Substitutions in an Antibody Fv Modelled Against an ASCH Domain Protein

The target was an ASCH domain-containing protein from Lactobacillaceae.

Target sequence: MDVDTFWQDFKSRHPEIKTNHHDTYAMGSTDENATILAHLIAAGTKTATTSALDLYTADEPLPFVGEYNVILDGHDQPICVTQTKVVETIPFNQVSAEHAYHEGEDDRTLASWRREHRAFFQAAYRQEGRIFTEDIPCYCEVFVRVD

Starting Fv, with VH and VL each numbered sequentially: VH: EVQLQQSGPELVQPGASVKISCKTSGYNSPFPAIHWVKQSHGKSLEWIGGIYHGLDTTSYKQSFKDKATLTVDKSSSTAYMELNSLTSEDSAVYYCATNGLAYWGQGTLVTVSA VL: DILLTQSPAILSVSPGERVSFSCRASQSIDDYLHWFQQRINGSPRLLIEYADELASGIPSRFSGSGSGTDFTLTINSVESEDIADYYCQQLYSYPLTFGSGTKLEIK

Structure prediction before any mutation:
């Protein structure tokens, strides 16, 4: 099912939703990861995500509260619809254990979350010629599945 | 191979401004992030700030916010640092660096003398 | 700002000797410490990343150790080409800061 058909079908079951706006994306760095993360979101295990503010480009949309999101798997198939409930800018070293738990990954601990995200952000920053530090600003987003 | 080529030495008078260039080549990104570092003669290195491709942002050490202005010309892959209101305290070698601080330019000597 | 204190200011050793450089941070910076070499009239050269990871193209006689606040750079057998100033630099938080340096001299 294409994204537009999936979105219109969702809206047909939710007539209270008047906006036609939604974001559409797959999470993760690989097709396999994107599929795993999409299913974690659909199952309600993953209700949060973290991105680095510095890595957004000028033409990338920023997240906002109330935004609807069509979540794709690794084959660009729509899996579910979420709605963003919280967007906060938090330094990496101040991300809470509660946020790490709601990211739903691995053993859901802060220690595991920090290890994996340090590795990920260090590589991403280096690729851009930037320097990752423990106080880089992160967008910490909380969302709920609504479909 | 990543290379950073800086403009040549500058001899300037107090109160003047100077603009130093840093041209990058051999980097996979068309404009990588560029950091600037000051080294006064016989002294340690001091990070001035960085200019970053995403969101066209800059970051400065507080002590340099009113001294240095970082800009970039993406079409020529050249970063610039302008130092204003020069005093003898600004006499130093200035470096640009990229890929974190793994690749450095050759340095630009700025001498401020009456 | 995170202060990095390097000691001693000057190390004077004979060729082939083992030498160690000390860097102490004013707060814990985990392993977020790099080491640089700067030869006379040269640009800084990255030696060690994240306390103990040898940078690309750096000879294996260089090594780093430590975490938290106390860090050590070691050259296990000094060569004449190692005559230089050595700086530590933290990347735990902005602003990035450098130590005052240690000068290595060969007797």
């Amino acid at each position: 099912m294409d994204v537009d058909t999936f979105w219109q079908d969702f809206k047909s079951r939710h007539p209270e939703i008047k906006t036609n706006h939604h974001d559409t994306y797959a999470m993760g760095s690989t097709d396999e990861n994107a599929t795993i993360l999409a299913h974690l979101i659909a199952a309600g295990t993953k209700t949060a995500t973290t991105s680095a503010l510095d890595l957004y480009t000028a033409d990338e949309p920023l997240p906002f509260v109330g935004e609807y999101n069509v979540i794709l798997d690794g084959h660009d198939q729509p899996i579910c619809v979420t709605q963003t409930k919280v967007v906060e800018t938090i330094p990496f070293n101040q991300v809470s254990a509660e946020h790490a738990y709601h990211e739903g990954e691995d053993d859901r601990t802060l220690a595991s979350w920090r290890r994996e995200h340090r590795a990920f952000f260090q590589a991403a920053y280096r690729q851009e010629g930037r320097i990752f530090t423990e106080d880089i600003p992160c967008y910490c987003e909380v969302f709920v599945r609504v479909d | 191979e990543v290379q950073l080529q800086q403009s040549g030495p500058e001899l300037v008078q107090p109160g003047a401004s100077v603009k130093i260039s840093c041209k990058t080549s051999g980097y996979n990104s068309p404009f990588p992030a560029i950091h600037w570092v000051k080294q006064s003669h016989g002294k340690s290195l001091e990070w001035i700030g960085g200019i970053y491709h995403g969101l066209d942002t800059t970051s400065y050490k507080q002590s340099f916010k009113d001294k240095a202005t970082l800009t970039v010309d993406k079409s020529s892959s050249t970063a610039y640092m302008e130092l204003n209101s020069l005093t003898s305290e600004d006499s130093a070698v200035y470096y640009c660096a990229t890929n974190g601080l793994a690749y450095w330019g050759q340095g630009t000597l700025v001498t401020v003398s009456a | 700002d995170i202060l990095l204190t390097q000691s001693p200011a000057i190390l004077s050793v004979s060729p082939g000797e083992r030498v160690s450089f000390s860097c102490r941070a004013s707060q814990s910076i985990d392993d977020y410490l790099h080491w640089f070499q700067q030869r006379i009239n040269g640009s800084p050269r990255l030696l060690i990343e994240y306390a103990d990871e040898l940078a690309s193209g750096i000879p294996s006689r260089f090594s780093g150790s430590g975490s938290g606040t106390d860090f050590t750079l070691t050259i296990n057998s000094v060569e004449s080409e190692d005559i230089a100033d050595y700086y530590c630099q933290q990347l735990y938080s902005y602003p990035l800061t450098f130590g005052s340096g240690t000068k290595l001299e060969i007797k």

All structures and binding outcomes described here were predicted by computer, and none was measured.

The first design placed phenylalanine at VL Tyr32. Relative to the starting Fv, which served as the incumbent, this made a far poorer predicted binder. The tyrosine, in CDR-L1, had lain against the target's Phe132 and Glu134 and formed a hydrogen bond to Glu134. With phenylalanine, the Fv could not be positioned reliably on the target. Since the two side chains differ only by a hydroxyl, the polar tip of the ring appeared essential, and tyrosine was retained.

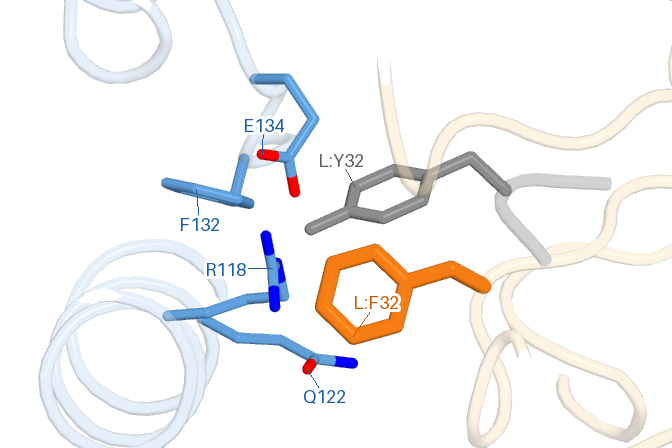
Phenylalanine in place of VL Tyr32 near the target's Arg118, Gln122, Phe132 and Glu134, with the old side chain in gray, the new one in orange and target residues in blue. In every panel, a dashed line is a polar contact in that particular model; only those that persist from model to model count as bonds in the text.

With glutamate in place of VL Ser93, the target was predicted to be bound about as well as by the incumbent. The serine, in CDR-L3, had only grazed the target's Thr133 and Asp135. The glutamate found no consistent partner, and the Fv adopted a different pose, so the similar outcome did not show that the original interface could accommodate an acid here. The incumbent stood.

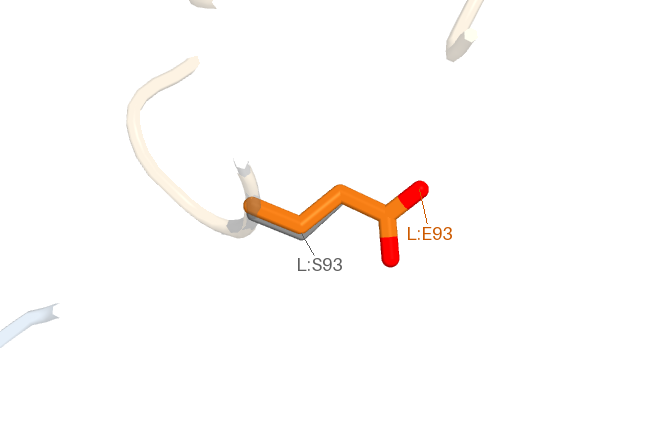
Glutamate in place of VL Ser93, with the earlier binder superposed on the new pose and no target residue near enough to be drawn.

Under glutamine in place of VH Leu101, modelled binding was severely impaired. This CDR-H3 leucine had rested against the target's Ile131, as had VH His35, VL Leu91 and VL Leu96, and the variant yielded no trustworthy complex. Glutamine is close to leucine in size, but its amide is costly to bury without hydrogen-bonding partners, and an isoleucine side chain offers none. The position probably needed a nonpolar surface, and leucine stayed.

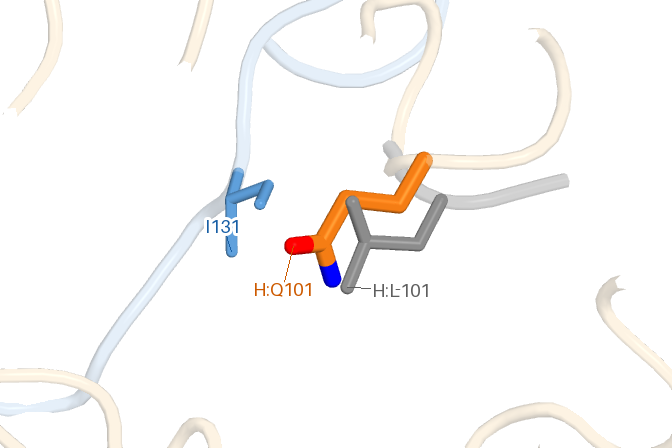
Glutamine in place of VH Leu101, beside the target's Ile131.

Proline in place of VH His53, together with serine in place of VH Leu55, amounted to an upgrade in predicted binding. At position 53 of CDR-H2, neither the old residue nor the new one made lasting contact with the target. At position 55, the leucine's packing against the target's Tyr56 gave way to a hydrogen bond from serine to the target's Arg130. That bond may have helped, and proline may have restricted the loop's conformation, but the gain could not be assigned to either substitution alone. Both passed into the new incumbent.

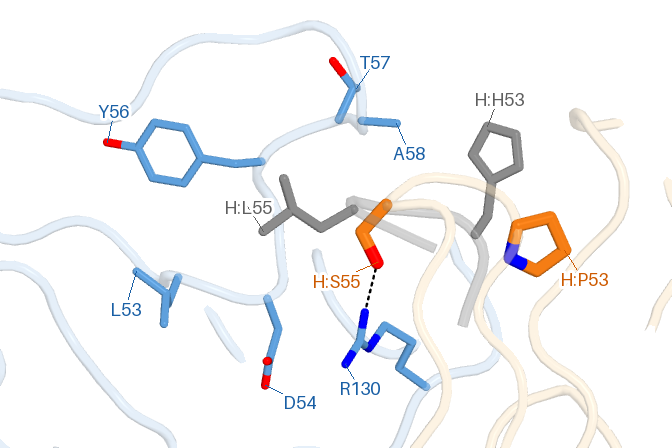
Proline in place of VH His53 and serine in place of VH Leu55, with the target's Leu53, Asp54, Tyr56, Thr57, Ala58 and Arg130.

Relative to that incumbent, arginine in place of VH Gly54 made the Fv a better predicted binder. The glycine had offered a main-chain hydrogen bond to the target's Ala58. Arginine kept it, added a hydrogen bond to the backbone of the target's Leu55, lay along Thr57 and Glu128, and formed a salt bridge with Glu128. Its long aliphatic stem and charged tip apparently let it join two stretches of the target that are distant in sequence, without sacrificing the existing bond. The substitution was carried forward.

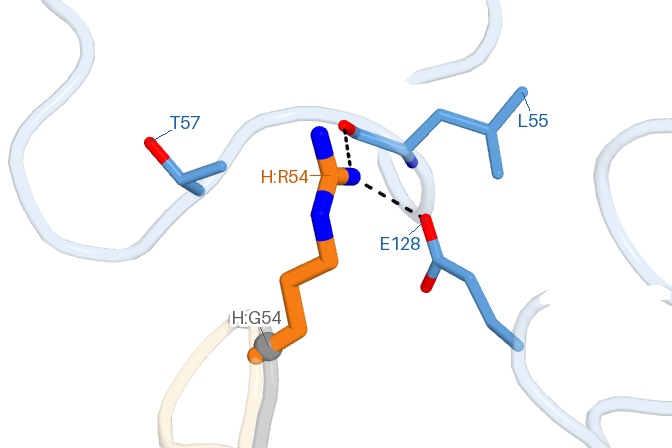
Arginine in place of VH Gly54, among the target's Leu55, Thr57 and Glu128.

Once leucine replaced VH Pro32, the target was expected to be bound less well than by the incumbent. The proline, in CDR-H1, had made only glancing contact with the target's Glu128, and leucine brushed Gln127, Glu128 and Gly129 without packing firmly. Meanwhile, VH His35 lost its hydrogen bond to the backbone of the target's Gly129. Proline had perhaps held the loop in a shape that aligned its neighbors, and it remained in place.

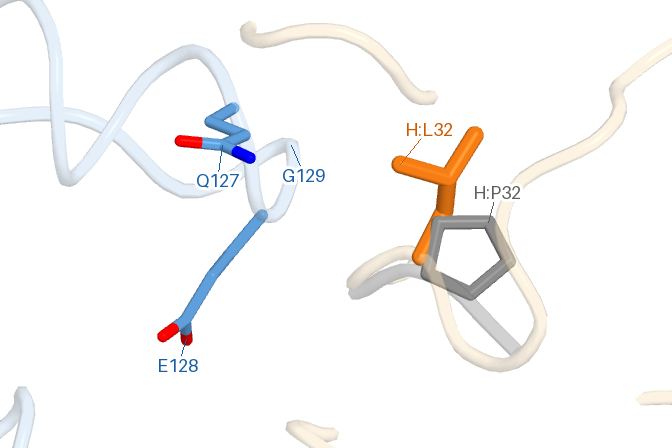
Leucine in place of VH Pro32, next to the target's Gln127, Glu128 and Gly129.

With isoleucine in place of VH Ser55, computed binding was greatly impaired. Isoleucine had no hydroxyl with which to reproduce the serine's hydrogen bond to the target's Arg130, and no dependable pose emerged. Nonpolar character alone was an incomplete explanation, because the starting Fv had docked with leucine here. Branching close to the backbone may have fitted badly, or the loop may have become less tolerant after acquiring Pro53 and Arg54. Serine was kept.

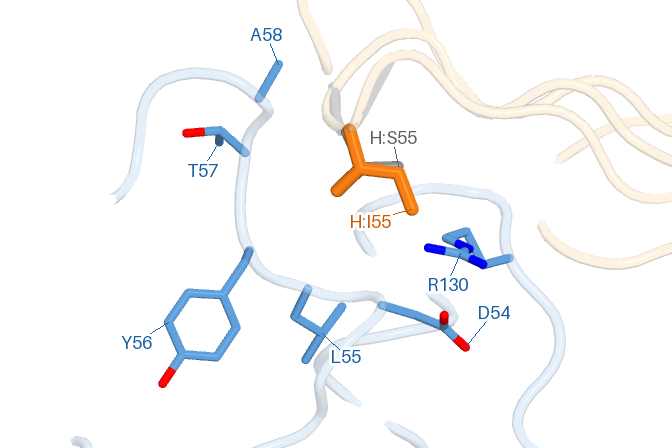
Isoleucine in place of VH Ser55, with the target's Asp54, Leu55, Tyr56, Thr57, Ala58 and Arg130.

Aspartate in place of VL Ser93 proved a steep downgrade in predicted binding. The serine had lain at the fringe of the target's Thr133 and Asp135, and with aspartate the complex could no longer be modelled with confidence. Repulsion from Asp135 was a plausible cause. Glutamate, tried on an earlier incumbent, had escaped such a penalty, but in an altered pose, so neither acid was seen to fit the established arrangement. The incumbent was unchanged.

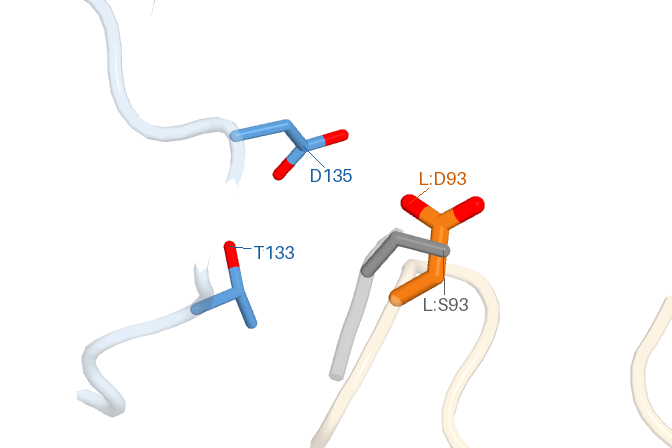
Aspartate in place of VL Ser93, near the target's Thr133 and Asp135.

Methionine in place of VH Tyr52, combined with phenylalanine in place of VH Leu101, made the Fv a much poorer predicted binder than the incumbent. The tyrosine had packed against the target's Arg130 and the leucine against Ile131, whereas the variant had no well-defined placement. Methionine lacks the flat aromatic face that pairs well with arginine, and phenylalanine may have been too bulky for the space beside Ile131. Either or both could have been responsible, and neither was adopted.

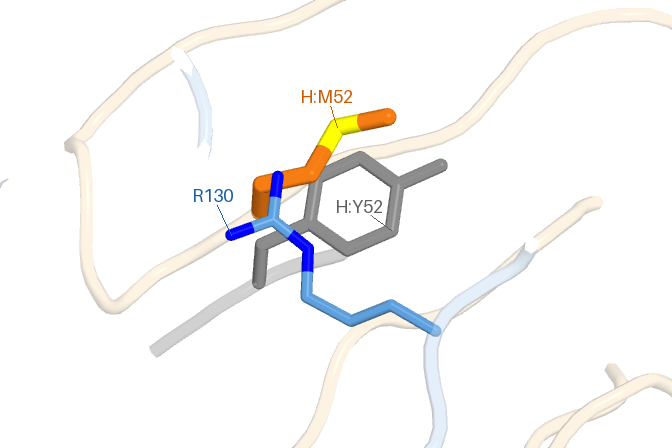
Methionine in place of VH Tyr52, beside the target's Arg130.

Following the substitution of serine for VL Leu91, the target was predicted to be bound better than by the incumbent. The leucine, in CDR-L3, had packed against the target's Ile131, while the serine only skimmed the stretch from Ile131 to Glu134. These contacts did not explain the gain. Possibly the smaller side chain relieved crowding and allowed the target's loop to settle against the surrounding residues. This design became the incumbent.

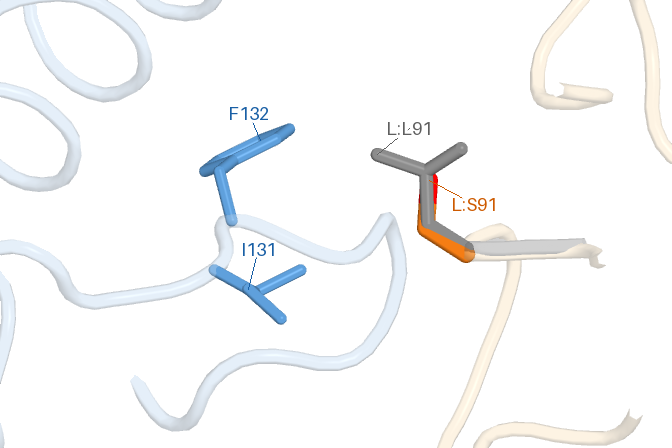
Serine in place of VL Leu91, with the target's Ile131 and Phe132.

Under glycine in place of VH Ala33, modelled binding was impaired. The alanine, in CDR-H1, had formed a main-chain hydrogen bond with the target's Glu128 and nestled against Gly129 and Arg130. Glycine preserved the bond but lost the packing, and the main-chain hydrogen bond between VH Gly100 and the target's Gly129 also disappeared. A single methyl group thus seemed to help seat this part of the target, perhaps also by limiting the flexibility of the Fv's backbone. Alanine was retained.

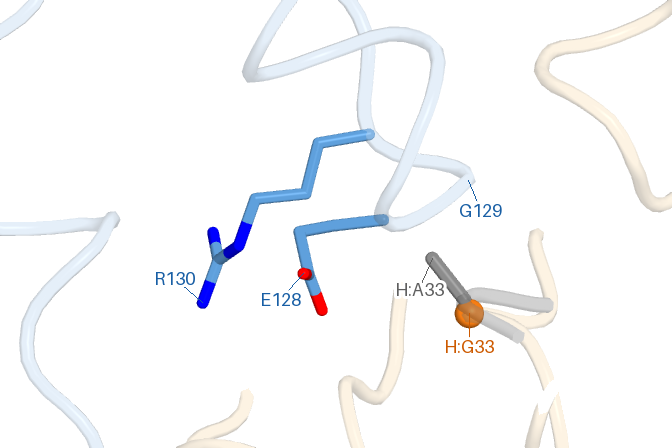
Glycine in place of VH Ala33, facing the target's Glu128, Gly129 and Arg130.

Glutamate in place of VL Asp30 was roughly neutral for predicted binding. Both side chains held a negative charge close to the target's Glu134. Lengthening this CDR-L1 residue by a methylene left the like charges near each other, which probably accounted for the lack of change and left open whether removing the charge would help. The incumbent kept its aspartate.

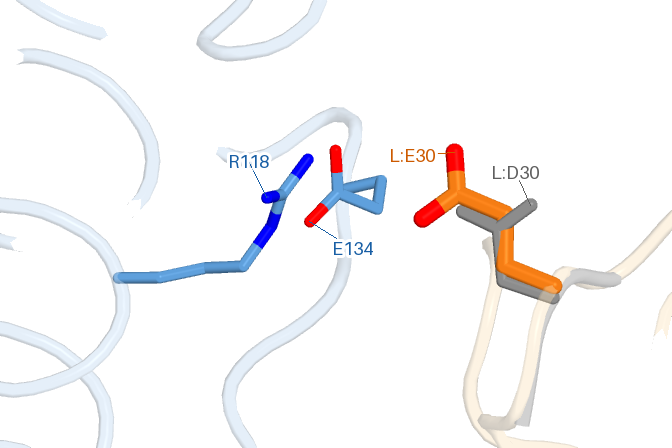
Glutamate in place of VL Asp30, near the target's Arg118 and Glu134.

Relative to the incumbent, asparagine in place of VH Tyr27 gave an approximately equivalent predicted binder. In the starting Fv, this CDR-H1 tyrosine had formed hydrogen bonds to the backbone of the target's Arg126 and Gly129, but in the incumbent it merely skirted the segment from Arg126 to Gly129. The shorter asparagine maintained no contact, and there was apparently little left to lose. The substitution was not taken up.

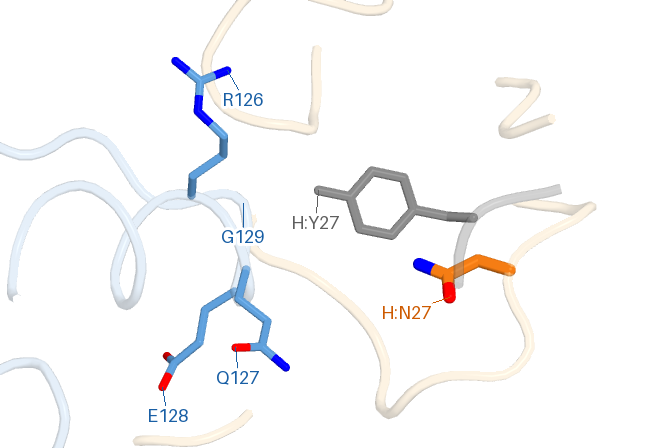
Asparagine in place of VH Tyr27, with the target's Arg126, Gln127, Glu128 and Gly129.

With arginine in place of VL Leu96, the target was predicted to be bound far worse than by the incumbent. This CDR-L3 leucine had pressed against the target's Ile131, and the variant produced no credible pose. Arginine presumably forced a long, charged side chain into a nonpolar contact, in contrast to VH position 54, where an acid and a backbone partner had been within reach. Leucine stayed.

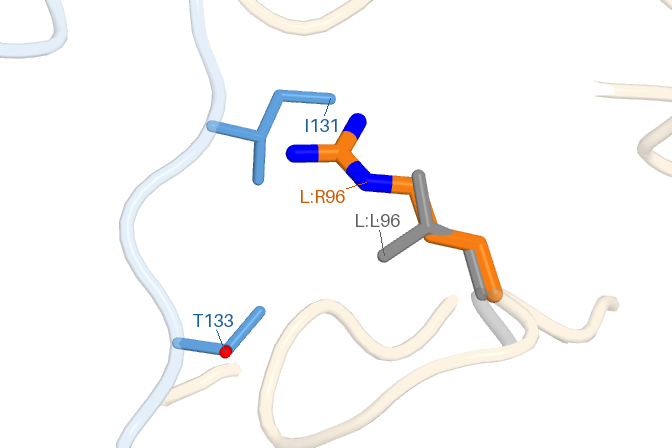
Arginine in place of VL Leu96, superposed on the earlier design's pose, with the target's Ile131 and Thr133.

The best design overall carried proline in place of VH His53, arginine in place of VH Gly54, serine in place of VH Leu55 and serine in place of VL Leu91. It was predicted to bind far better than the starting Fv, and its interface was modelled with confidence.

Final Fv: VH: EVQLQQSGPELVQPGASVKISCKTSGYNSPFPAIHWVKQSHGKSLEWIGGIYPRSDTTSYKQSFKDKATLTVDKSSSTAYMELNSLTSEDSAVYYCATNGLAYWGQGTLVTVSA VL: DILLTQSPAILSVSPGERVSFSCRASQSIDDYLHWFQQRINGSPRLLIEYADELASGIPSRFSGSGSGTDFTLTINSVESEDIADYYCQQSYSYPLTFGSGTKLEIK

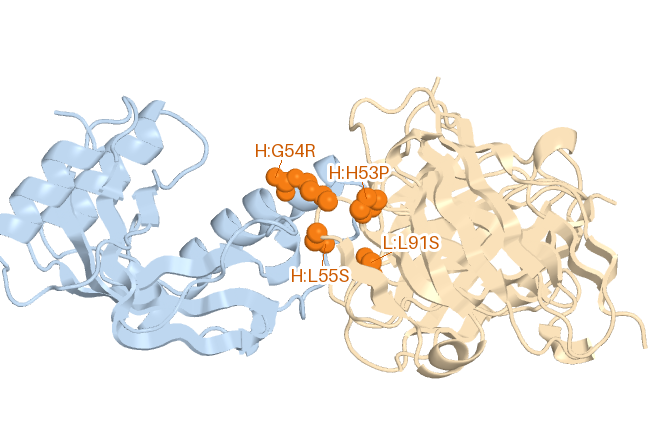
The whole final complex, with the target in pale blue, the Fv in pale orange and the side chains that differed from the start as orange spheres.

The predictions favored a binder that gripped the target from Glu128 to Glu134, with Ile131 at the center. That isoleucine was best met by leucines at VH 101 and VL 96, with the small serine preferred at VL 91. The target's backbone along this stretch was held by hydrogen bonds from VH Ala33, His35 and Gly100 and from VL Tyr92 and Tyr94, an arrangement that appeared to depend on VH Pro32 and the methyl of Ala33.

Around this center, the predictions favored polar groups with specific partners. VH Arg54 paired with the target's Glu128 and reached the segment from Leu55 to Ala58, while the target's Arg130 received the ring of VH Tyr52 and the hydroxyl of VH Ser55. VL Tyr32 needed its hydroxyl, and in the final model it bonded to the target's Arg118, Gln122 and Glu134. The framework residue VL Glu49 formed a salt bridge with the target's Arg126, though it was never varied. VH 27 tolerated a smaller residue and VL 30 accepted either acid. The choices to avoid, on these predictions, were long polar or charged side chains in place of the leucines beside Ile131, isoleucine at VH 55, aspartate at VL 93, and substitutions at VH 32 or 33 that loosened the hold on the target's backbone.